# Reading a Nanobody Interface, One Swap at a Time

The target is a bacterial protein annotated as an antibiotic biosynthesis monooxygenase; the sequence below may be a single domain of it.

Target sequence: MAIVMVSDAGTDTVEQYDQIINQLDEAGYGNPQGRLSHTAALKDNGSYFVVDVWESAEDLERFAQVLVPLIEAVGGVAPDLKISPLHSMINGR

The binder is a nanobody, a single antibody domain that reaches its target mainly through three loops, CDR1, CDR2 and CDR3. Residues are numbered sequentially along each chain.

Starting binder sequence: QVQLVESGGGLVQPGGSLRLSCAASGFYLFIYENYWVRQAPGKGPEWLSHMSLSGSTKKYTDSVKGRFTISRDNAKNTLYLQMNSLKPDDTAVYYCVAEFPGTEGTQYWGQGTQVTVSS

Here is the predicted structure of the unmutated complex.
Amino acid sequence: MAIVMVSDAGTDTVEQYDQIINQLDEAGYGNPQGRLSHTAALKDNGSYFVVDVWESAEDLERFAQVLVPLIEAVGGVAPDLKISPLHSMINGR
Amino acid sequence: QVQLVESGGGLVQPGGSLRLSCAASGFYLFIYENYWVRQAPGKGPEWLSHMSLSGSTKKYTDSVKGRFTISRDNAKNTLYLQMNSLKPDDTAVYYCVAEFPGTEGTQYWGQGTQVTVSS
Repeated sequence: MAIVMVSDAGTDTVEQYDQIINQLDEAGYGNPQGRLSHTAALKDNGSYFVVDVWESAEDLERFAQVLVPLIEAVGGVAPDLKISPLHSMINGR
Repeated sequence: QVQLVESGGGLVQPGGSLRLSCAASGFYLFIYENYWVRQAPGKGPEWLSHMSLSGSTKKYTDSVKGRFTISRDNAKNTLYLQMNSLKPDDTAVYYCVAEFPGTEGTQYWGQGTQVTVSS
């Protein structure tokens, strides 16, 4: 079952986000299996939040095992995840 | 090689304290919902306490609220349960549980550690 995942990075910085993205790309996880979309948004405090859509919670869980060490390596803290079933997804042009 | 291992159980007198540890290997506790569950002989499991991924939310069942404290050390990948003012009714096998958010995910259980409260 497809899911929507929302994750608020708290006070982790956009620079840490960029480092994580680069490290994911270097490790071959730039396009992880089952991630349908990834959106990161800037917060007023210099941090970010993420909204993803995944084909399944299992795909997300598998990816998280790769992601968490990278978050810690840049000094970040793994955030709470808010996960709900996908009800509707409308893509732009 | 995914594993949860509880330790710190033992025999203690009423009114005493114990600190349980749950060390995880093969996965990171803080991407999961963390729980402490106990099972006394002849009873069903009792879900005592819950900690969210970030640790910002901690919940307790009424029977242990004010006496037990859940905590986690992310650097050591270890969950703790501080148990104070122990009673004979707290005698049980204690398990740590890690459950991925969204309820369709993976749930891992340790083997359990025995706590016995007896004079």

All structures and binding outcomes here are computed, not measured in a laboratory.

The site pairs a helix with a neighboring strand. In the starting model, the helix offers the target's greasy Leu60, Ala64 and Val68 beside polar Glu61 and Gln65. The strand offers Asp80, Leu81 and Ile83. The binder's CDR1 lies along the helix, CDR2 meets Asp80 and Leu81, and CDR3 sits near Leu60, Glu61 and Ile83.

Each mutant below carries one or two swaps and is compared with the baseline, the best design so far. Try to guess each outcome before reading it.

## 1. Phenylalanine 30 to tryptophan, glutamate 104 to threonine

The binder's Phe30, in CDR1, rests against the target's Val68, Glu72 and Ala78. Glu104, in CDR3, only grazes Met1 and Glu58, the latter carrying the same negative charge.

This mutant is predicted to stabilize the complex, and it becomes the baseline. Trp30 keeps Phe30's contacts, adds Ile71 and Pro79, and hydrogen-bonds to Glu72. Thr104 settles against Ala57, while the backbone hydrogen bond from Ser54 to Asp80 disappears. A larger aromatic surface at position 30 probably helps, as may removing a negative charge near Glu58, but the two effects are not separated.

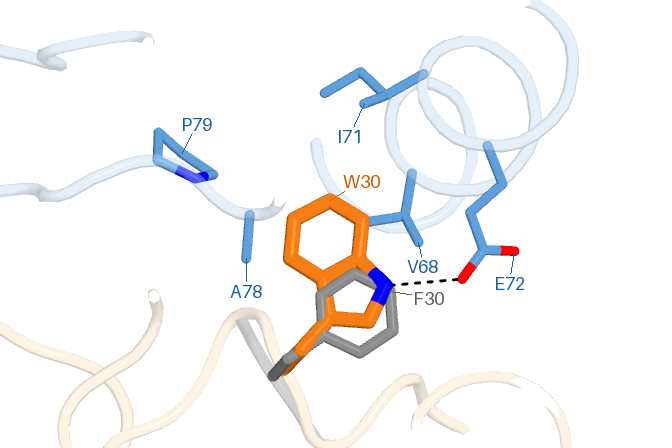
Phenylalanine 30 (gray) to tryptophan (orange), with the target's Val68, Ile71, Glu72, Ala78 and Pro79 in blue. Here and below, any dashes link polar atoms that lie close in one sampled model; a bond that most other predictions lack is treated as absent in the text.

## 2. Leucine 53 to methionine, phenylalanine 100 to lysine

Leu53, in CDR2, lies against the target's Leu81. Phe100, in CDR3, covers Leu60, Glu61 and Ile83.

The pair is predicted to destabilize the complex severely, so the baseline stays. The model finds no dependable placement for either new side chain, so new contacts cannot be read. Lysine's charge is likely a poor match for the greasy Leu60 and Ile83, though the methionine may contribute to the loss.

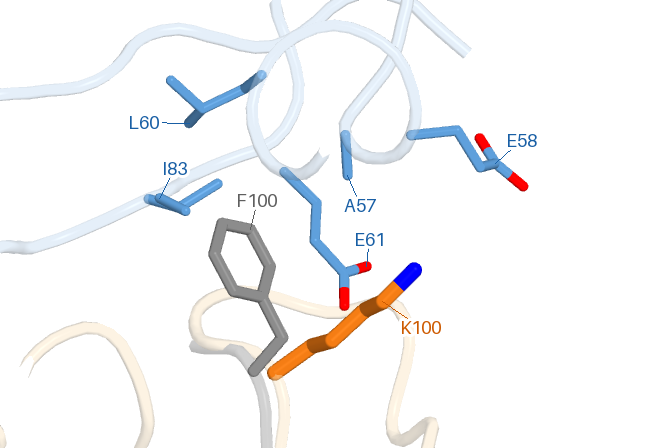
Phenylalanine 100 to lysine, laid onto the earlier design's pose, near the target's Ala57, Glu58, Leu60, Glu61 and Ile83.

## 3. Serine 54 to asparagine, phenylalanine 100 to tryptophan

Ser54, in CDR2, hydrogen-bonds to the target's Asp80. Phe100 has the same three partners as before: Leu60, Glu61 and Ile83.

Together these swaps are computed to be highly unfavorable, and the baseline is kept. Trp100 touches the same three residues as Phe100. Asn54 instead leans on Ala78 and Pro79 and gives up the Asp80 bond. Elsewhere, Trp30 loses Ile71 and Glu72, and Thr106 loses its hydrogen bond to Glu61. The lost polar contacts plausibly matter, but the share owed to each swap is unknown.

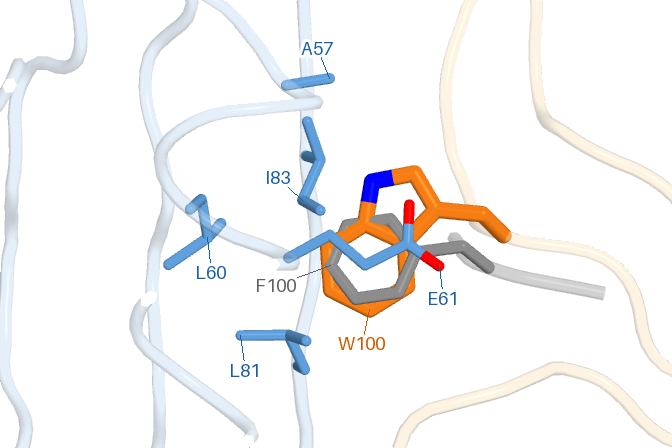
Phenylalanine 100 to tryptophan, beside the target's Ala57, Leu60, Glu61, Leu81 and Ile83.

## 4. Phenylalanine 27 to serine, tyrosine 28 to serine

Both residues belong to CDR1. Phe27 merely brushes the target's Gln65. Tyr28 rests on Gln65, Val68 and Pro69, and its backbone hydrogen-bonds to Gln65.

The double swap is expected to reduce affinity; the baseline is unchanged. Ser27 still brushes Gln65, but Ser28 makes only slight contact with Val68, and Thr106 loses its hydrogen bond to Glu61. The likely reason is that serine is too small to replace the surface tyrosine 28 covers.

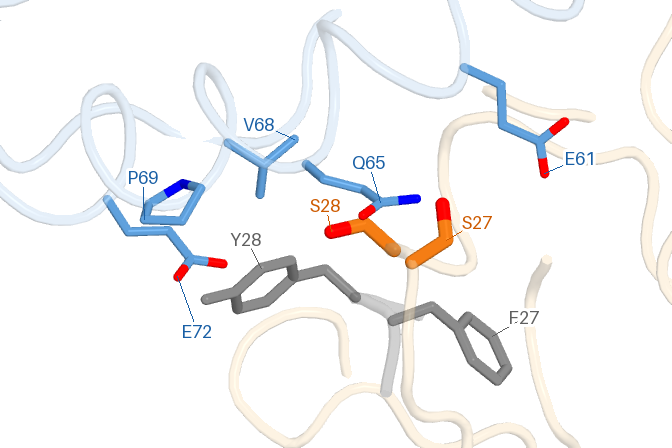
Phenylalanine 27 and tyrosine 28, both to serine, near the target's Glu61, Gln65, Val68, Pro69 and Glu72.

## 5. Serine 54 to leucine, phenylalanine 100 to isoleucine

Ser54 again offers its hydrogen bond to the target's Asp80, and Phe100 its contacts with Leu60, Glu61 and Ile83.

Affinity is expected to fall sharply with this mutant, which leaves the baseline in place. Neither new side chain has a trustworthy position in the model. Leucine cannot hydrogen-bond to Asp80 through its side chain, which may explain part of the loss. Isoleucine is greasy but not aromatic, and its effect cannot be judged separately.

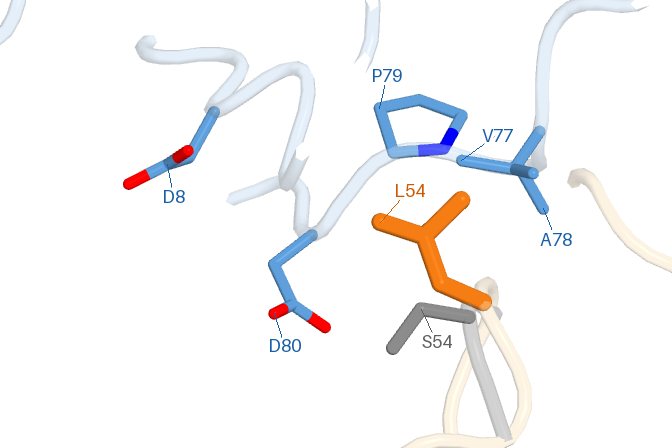
Serine 54 to leucine, laid onto the earlier design's pose, near the target's Asp8, Val77, Ala78, Pro79 and Asp80.

## 6. Serine 56 to leucine

Ser56, toward the end of CDR2, hydrogen-bonds to the target's Asp80.

This lone swap is computed to be neutral, so the baseline does not move. Leu56 has no lasting contact with the target. Ser52 picks up a hydrogen bond to Asp80, and so do the backbones of Leu53 and Ser54, while Trp30 lets go of Ile71, Ala78 and Pro79. New polar contacts may roughly offset the lost ones, which would make Ser56's own bond dispensable.

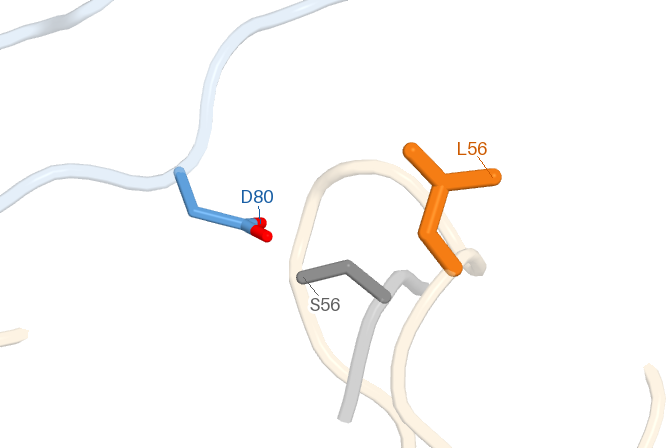
Serine 56 to leucine, beside the target's Asp80.

## 7. Isoleucine 31 to valine, tyrosine 32 to phenylalanine

These CDR1 neighbors face the helix. Ile31 sits against the target's Val68; Tyr32 lies against Glu61 and hydrogen-bonds to both Glu61 and Gln65.

The combination is predicted to destabilize the complex strongly, and the baseline holds. Val31 touches Ala64 as well as Val68, and Phe32 stays against Glu61 but loses both hydrogen bonds. New hydrogen bonds to Asp80 from Ser52 and from the backbones of Leu53 and Ser54 do not rescue the prediction. Tyr28 also leaves Val68, and Trp30 loses Ile71 and its bond to Glu72. Phenylalanine lacks tyrosine's hydroxyl, a probable contributor, though valine's part is unresolved.

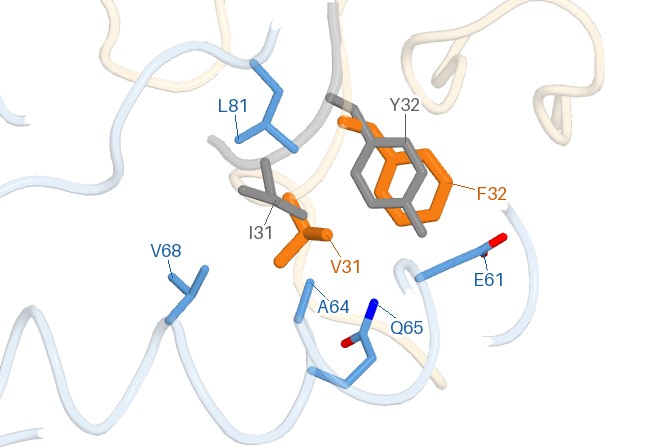
Isoleucine 31 to valine and tyrosine 32 to phenylalanine, near the target's Glu61, Ala64, Gln65, Val68 and Leu81.

## 8. Isoleucine 31 to leucine

Here Ile31, resting on the target's Val68, changes alone to a side chain of the same size and similar greasiness.

Even so, the swap is computed to be very unfavorable, and the baseline remains. The model gives Leu31 no reliable placement, so the contacts offer no explanation. Leucine branches at a different point from isoleucine, and this spot may be sensitive to shape.

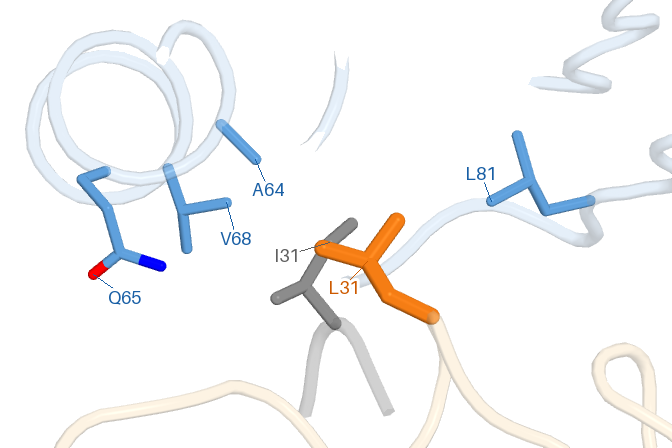
Isoleucine 31 to leucine, near the target's Ala64, Gln65, Val68 and Leu81.

## 9. Serine 52 to arginine

Ser52, in CDR2, touches the target's Asp80 only lightly. Arginine would bring a positive charge close to that negative one.

The swap is expected to reduce affinity, leaving the baseline as it was. Arg52 glances against Leu81 and forms no salt bridge with Asp80. Phe100 gains Ala57, but Trp30 loses Ile71 and both its packing and its hydrogen bond with Glu72. A likely reading is that the bulky charge finds no partner while contacts elsewhere weaken.

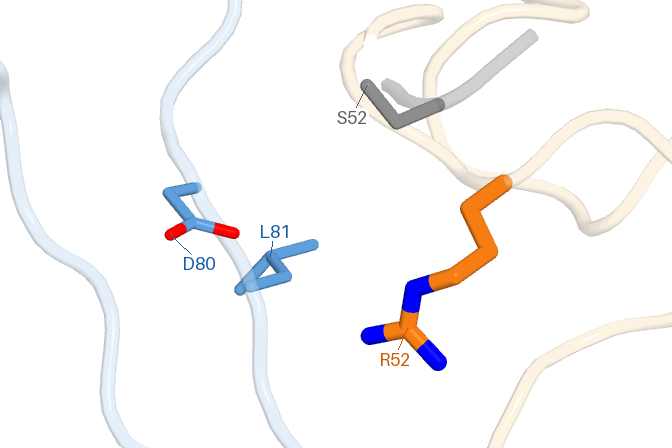
Serine 52 to arginine, beside the target's Asp80 and Leu81.

## 10. Tryptophan 30 to phenylalanine, serine 56 to threonine

Trp30 spans the target's Val68, Ile71, Glu72, Ala78 and Pro79, with a hydrogen bond to Glu72. Ser56 hydrogen-bonds to Asp80.

This mutant is predicted to destabilize the complex, so it does not replace the baseline. Phe30 keeps only Val68 and Glu72, without the hydrogen bond, and Thr56 just skims Asp80. Ile31 gains Gln65, Leu53 gains packing and a backbone hydrogen bond with Asp80, and Tyr28 leaves Val68. The smaller ring's reduced contact is a reasonable explanation, though threonine's effect is mixed in.

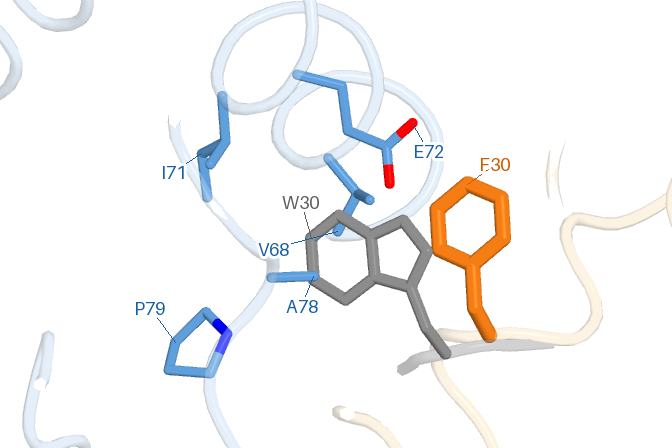
Tryptophan 30 to phenylalanine, near the target's Val68, Ile71, Glu72, Ala78 and Pro79.

## 11. Phenylalanine 100 to arginine

Phe100, still against the target's Leu60, Glu61 and Ile83, is replaced on its own.

The result is computed to be heavily unfavorable; the baseline stands. Arg100 has no position the model can support. Although Glu61 is nearby, placing a positive charge beside Leu60 and Ile83 probably costs more than attraction to Glu61 returns.

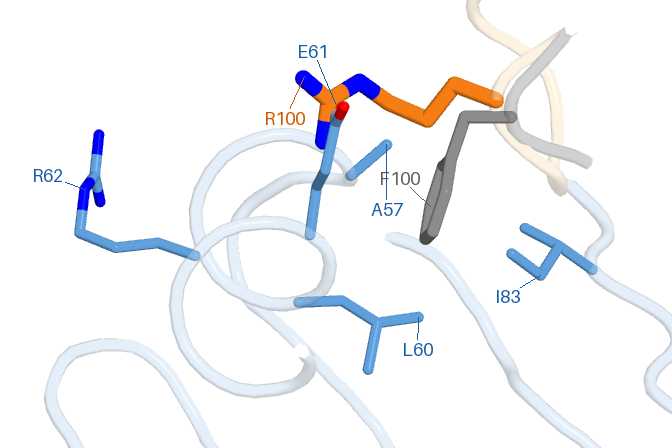
Phenylalanine 100 to arginine, laid onto the earlier design's pose, near the target's Ala57, Leu60, Glu61, Arg62 and Ile83.

## 12. Serine 54 to tryptophan, tyrosine 108 to lysine

Ser54 holds its hydrogen bond to the target's Asp80. Tyr108, late in CDR3, has only faint contact with Glu61.

A large loss of affinity is expected from this pair, and the baseline carries on. Neither replacement is placed with confidence. Tryptophan is far bulkier than serine and may not fit so close to Asp80, but lysine 108 could share the blame.

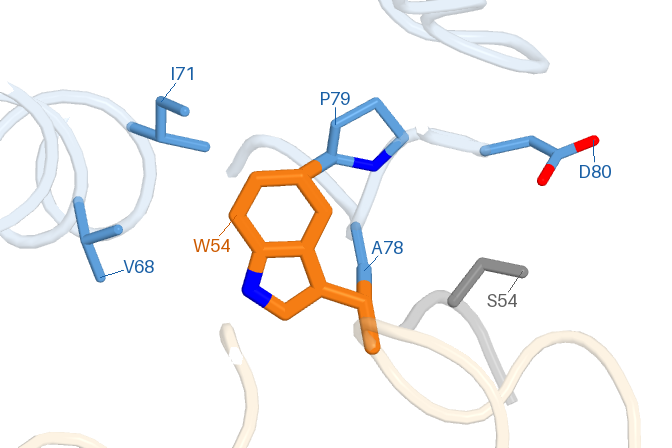
Serine 54 to tryptophan, near the target's Val68, Ile71, Ala78, Pro79 and Asp80.

## 13. Tryptophan 30 to phenylalanine, threonine 103 to serine

Trp30 has its broad contacts with the target's Val68, Ile71, Glu72, Ala78 and Pro79, plus the Glu72 hydrogen bond. Thr103, in CDR3, has no stable partner.

The mutant is computed to be unfavorable, and the baseline persists. Phe30 again holds only Val68 and Glu72, Ser103 brushes Met1, and Phe100 loses Ile83. Less aromatic surface at position 30 is the likelier cause, but serine 103 is not ruled out.

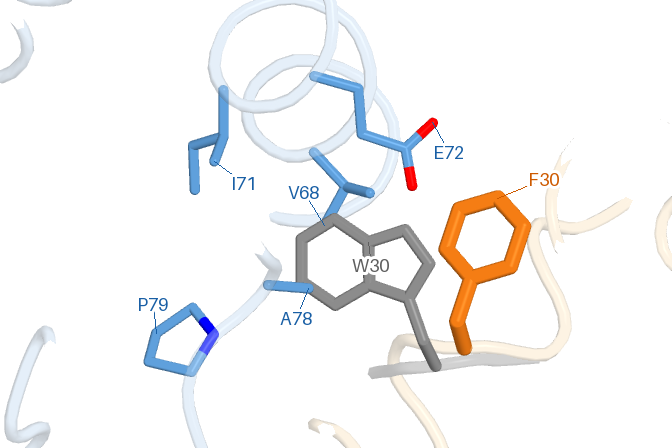
Tryptophan 30 to phenylalanine, here made alongside threonine 103 to serine, near the target's Val68, Ile71, Glu72, Ala78 and Pro79.

## 14. Tyrosine 32 to arginine, serine 56 to glutamine

Tyr32 lies on the target's Glu61 and hydrogen-bonds to Glu61 and Gln65. Ser56 hydrogen-bonds to Asp80.

These swaps are predicted to destabilize the complex greatly, so the baseline is retained. Neither new residue is modelled reliably. Arginine's charge could in principle attract Glu61, but it lacks tyrosine's aromatic ring, which may be part of the problem. Glutamine 56 leaves the cause uncertain.

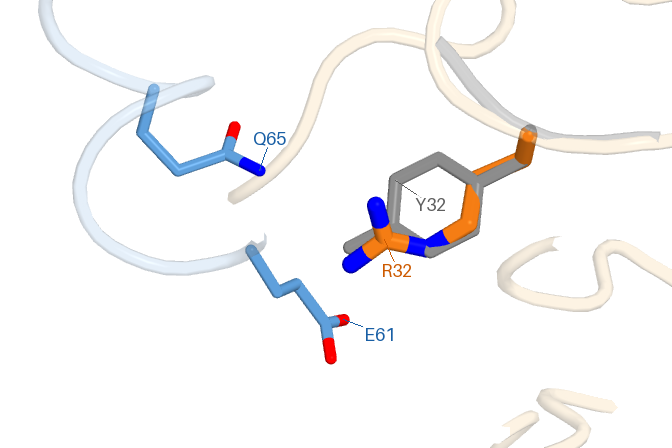
Tyrosine 32 to arginine, laid onto the earlier design's pose, beside the target's Glu61 and Gln65.

## 15. Tyrosine 28 to lysine, threonine 104 to tyrosine

Tyr28 rests on the target's Gln65, Val68 and Pro69, with a backbone hydrogen bond to Gln65. Thr104 sits against Ala57.

No real change in affinity is expected, and the baseline is kept. Lys28 stays on Val68, reaches Glu72 and forms a salt bridge there, while Tyr104 has no steady partner. The new charge pairing may compensate for the lost contacts, though the swaps are not tested apart.

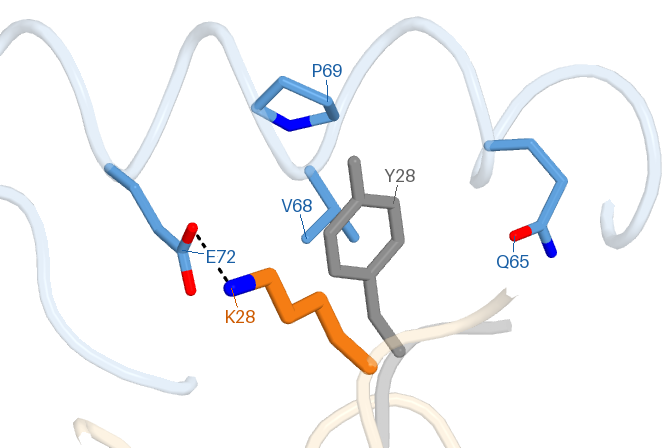
Tyrosine 28 to lysine, near the target's Gln65, Val68, Pro69 and Glu72.

## 16. Phenylalanine 100 to leucine, glycine 102 to tyrosine

Phe100 covers the target's Leu60, Glu61 and Ile83. Gly102, two positions along CDR3, has no side chain to offer and barely meets Ile83.

This mutant is predicted to stabilize the complex and becomes the new baseline. The whole binder shifts. Leu100 now sits against Ala57, Glu58 and Glu61, and Tyr102 covers Met1, Ile3, Ile83, Ser84 and Pro85. Trp30 and Ile31 reach Leu81, and Leu53 reaches Ile83. In exchange, Tyr28 loses Pro69, and Trp30 loses Ile71 and its Glu72 hydrogen bond. Tyr102's broad new surface is a likely source of the gain, but leucine 100 arrives with it.

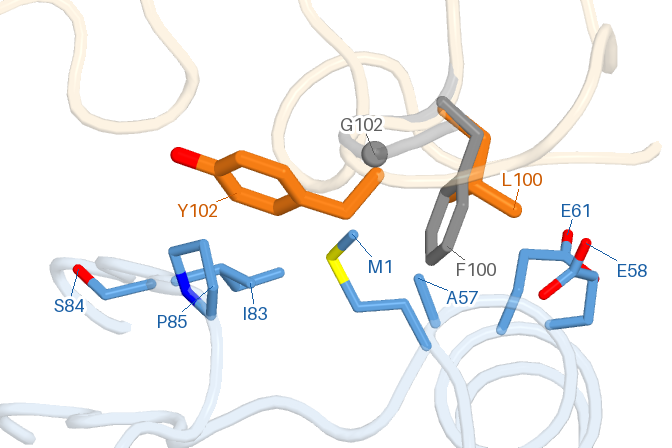
Phenylalanine 100 to leucine and glycine 102 to tyrosine, with the old binder laid onto the new pose, near the target's Met1, Ala57, Glu58, Glu61, Ile83, Ser84 and Pro85.

## 17. Threonine 103 to serine

In the shifted pose, Thr103 leans on the target's Glu58. Serine keeps the hydroxyl but is slightly smaller.

Alone, this swap is computed to be favorable, and the mutant takes over as baseline. Ser103 has only light contact with Ala57 and Glu58, yet its neighbor Thr104 gains two hydrogen bonds to Glu58, one from its backbone and one from its side chain. Those bonds probably outweigh the packing lost at position 103.

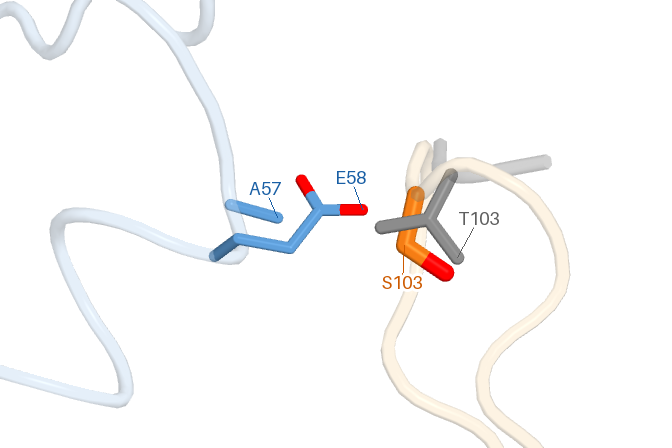
Threonine 103 to serine, beside the target's Ala57 and Glu58.

## The final design

The last mutant is the best overall, and it is predicted to bind far better than the start. It carries tryptophan 30, leucine 100, tyrosine 102, serine 103 and threonine 104.

Final binder sequence: QVQLVESGGGLVQPGGSLRLSCAASGFYLWIYENYWVRQAPGKGPEWLSHMSLSGSTKKYTDSVKGRFTISRDNAKNTLYLQMNSLKPDDTAVYYCVAELPYSTGTQYWGQGTQVTVSS

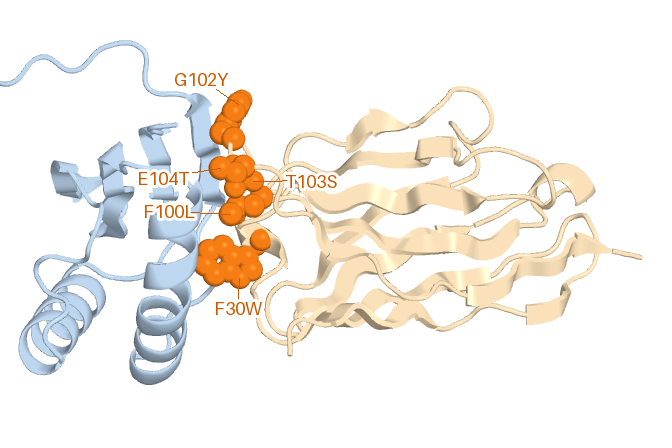
The whole final complex, with the target in pale blue, the binder in pale orange, and side chains that differ from the start as orange spheres.

## What this target wants from a binder

The predictions favor a broad, mostly greasy and aromatic surface with a few well-placed polar contacts. At position 30, tryptophan is preferred: it arrives in a favorable pair, and both returns to phenylalanine are unfavorable, though always with a companion swap. In the final model it covers the target's Val68, Ala78, Pro79 and Leu81.

Position 31 favors isoleucine. Leucine alone fares badly, and valine fares badly in a pair. Tyrosine suits position 32, where it packs on and hydrogen-bonds to Glu61; phenylalanine and arginine both appear in poor pairs. Position 28 is more tolerant, with lysine neutral in one pair, but two small serines at 27 and 28 are unfavorable.

In CDR2, serine is the safest choice at position 54, beside Asp80: asparagine, leucine and tryptophan all feature in strongly unfavorable pairs. Arginine at 52 is best avoided, while position 56 accepts leucine without a predicted penalty.

In CDR3, position 100 wants an uncharged, greasy residue, but that alone is not enough. Arginine fails by itself and lysine fails in a pair, yet tryptophan and isoleucine also sit in failing pairs. Leucine succeeds only alongside tyrosine 102, which spreads over Met1, Ile3, Ile83, Ser84 and Pro85. Serine 103 helps in that shifted pose, where threonine 104 hydrogen-bonds to Glu58. For a new design, the predictions favor keeping this CDR3 set together and avoiding positive charge at position 100.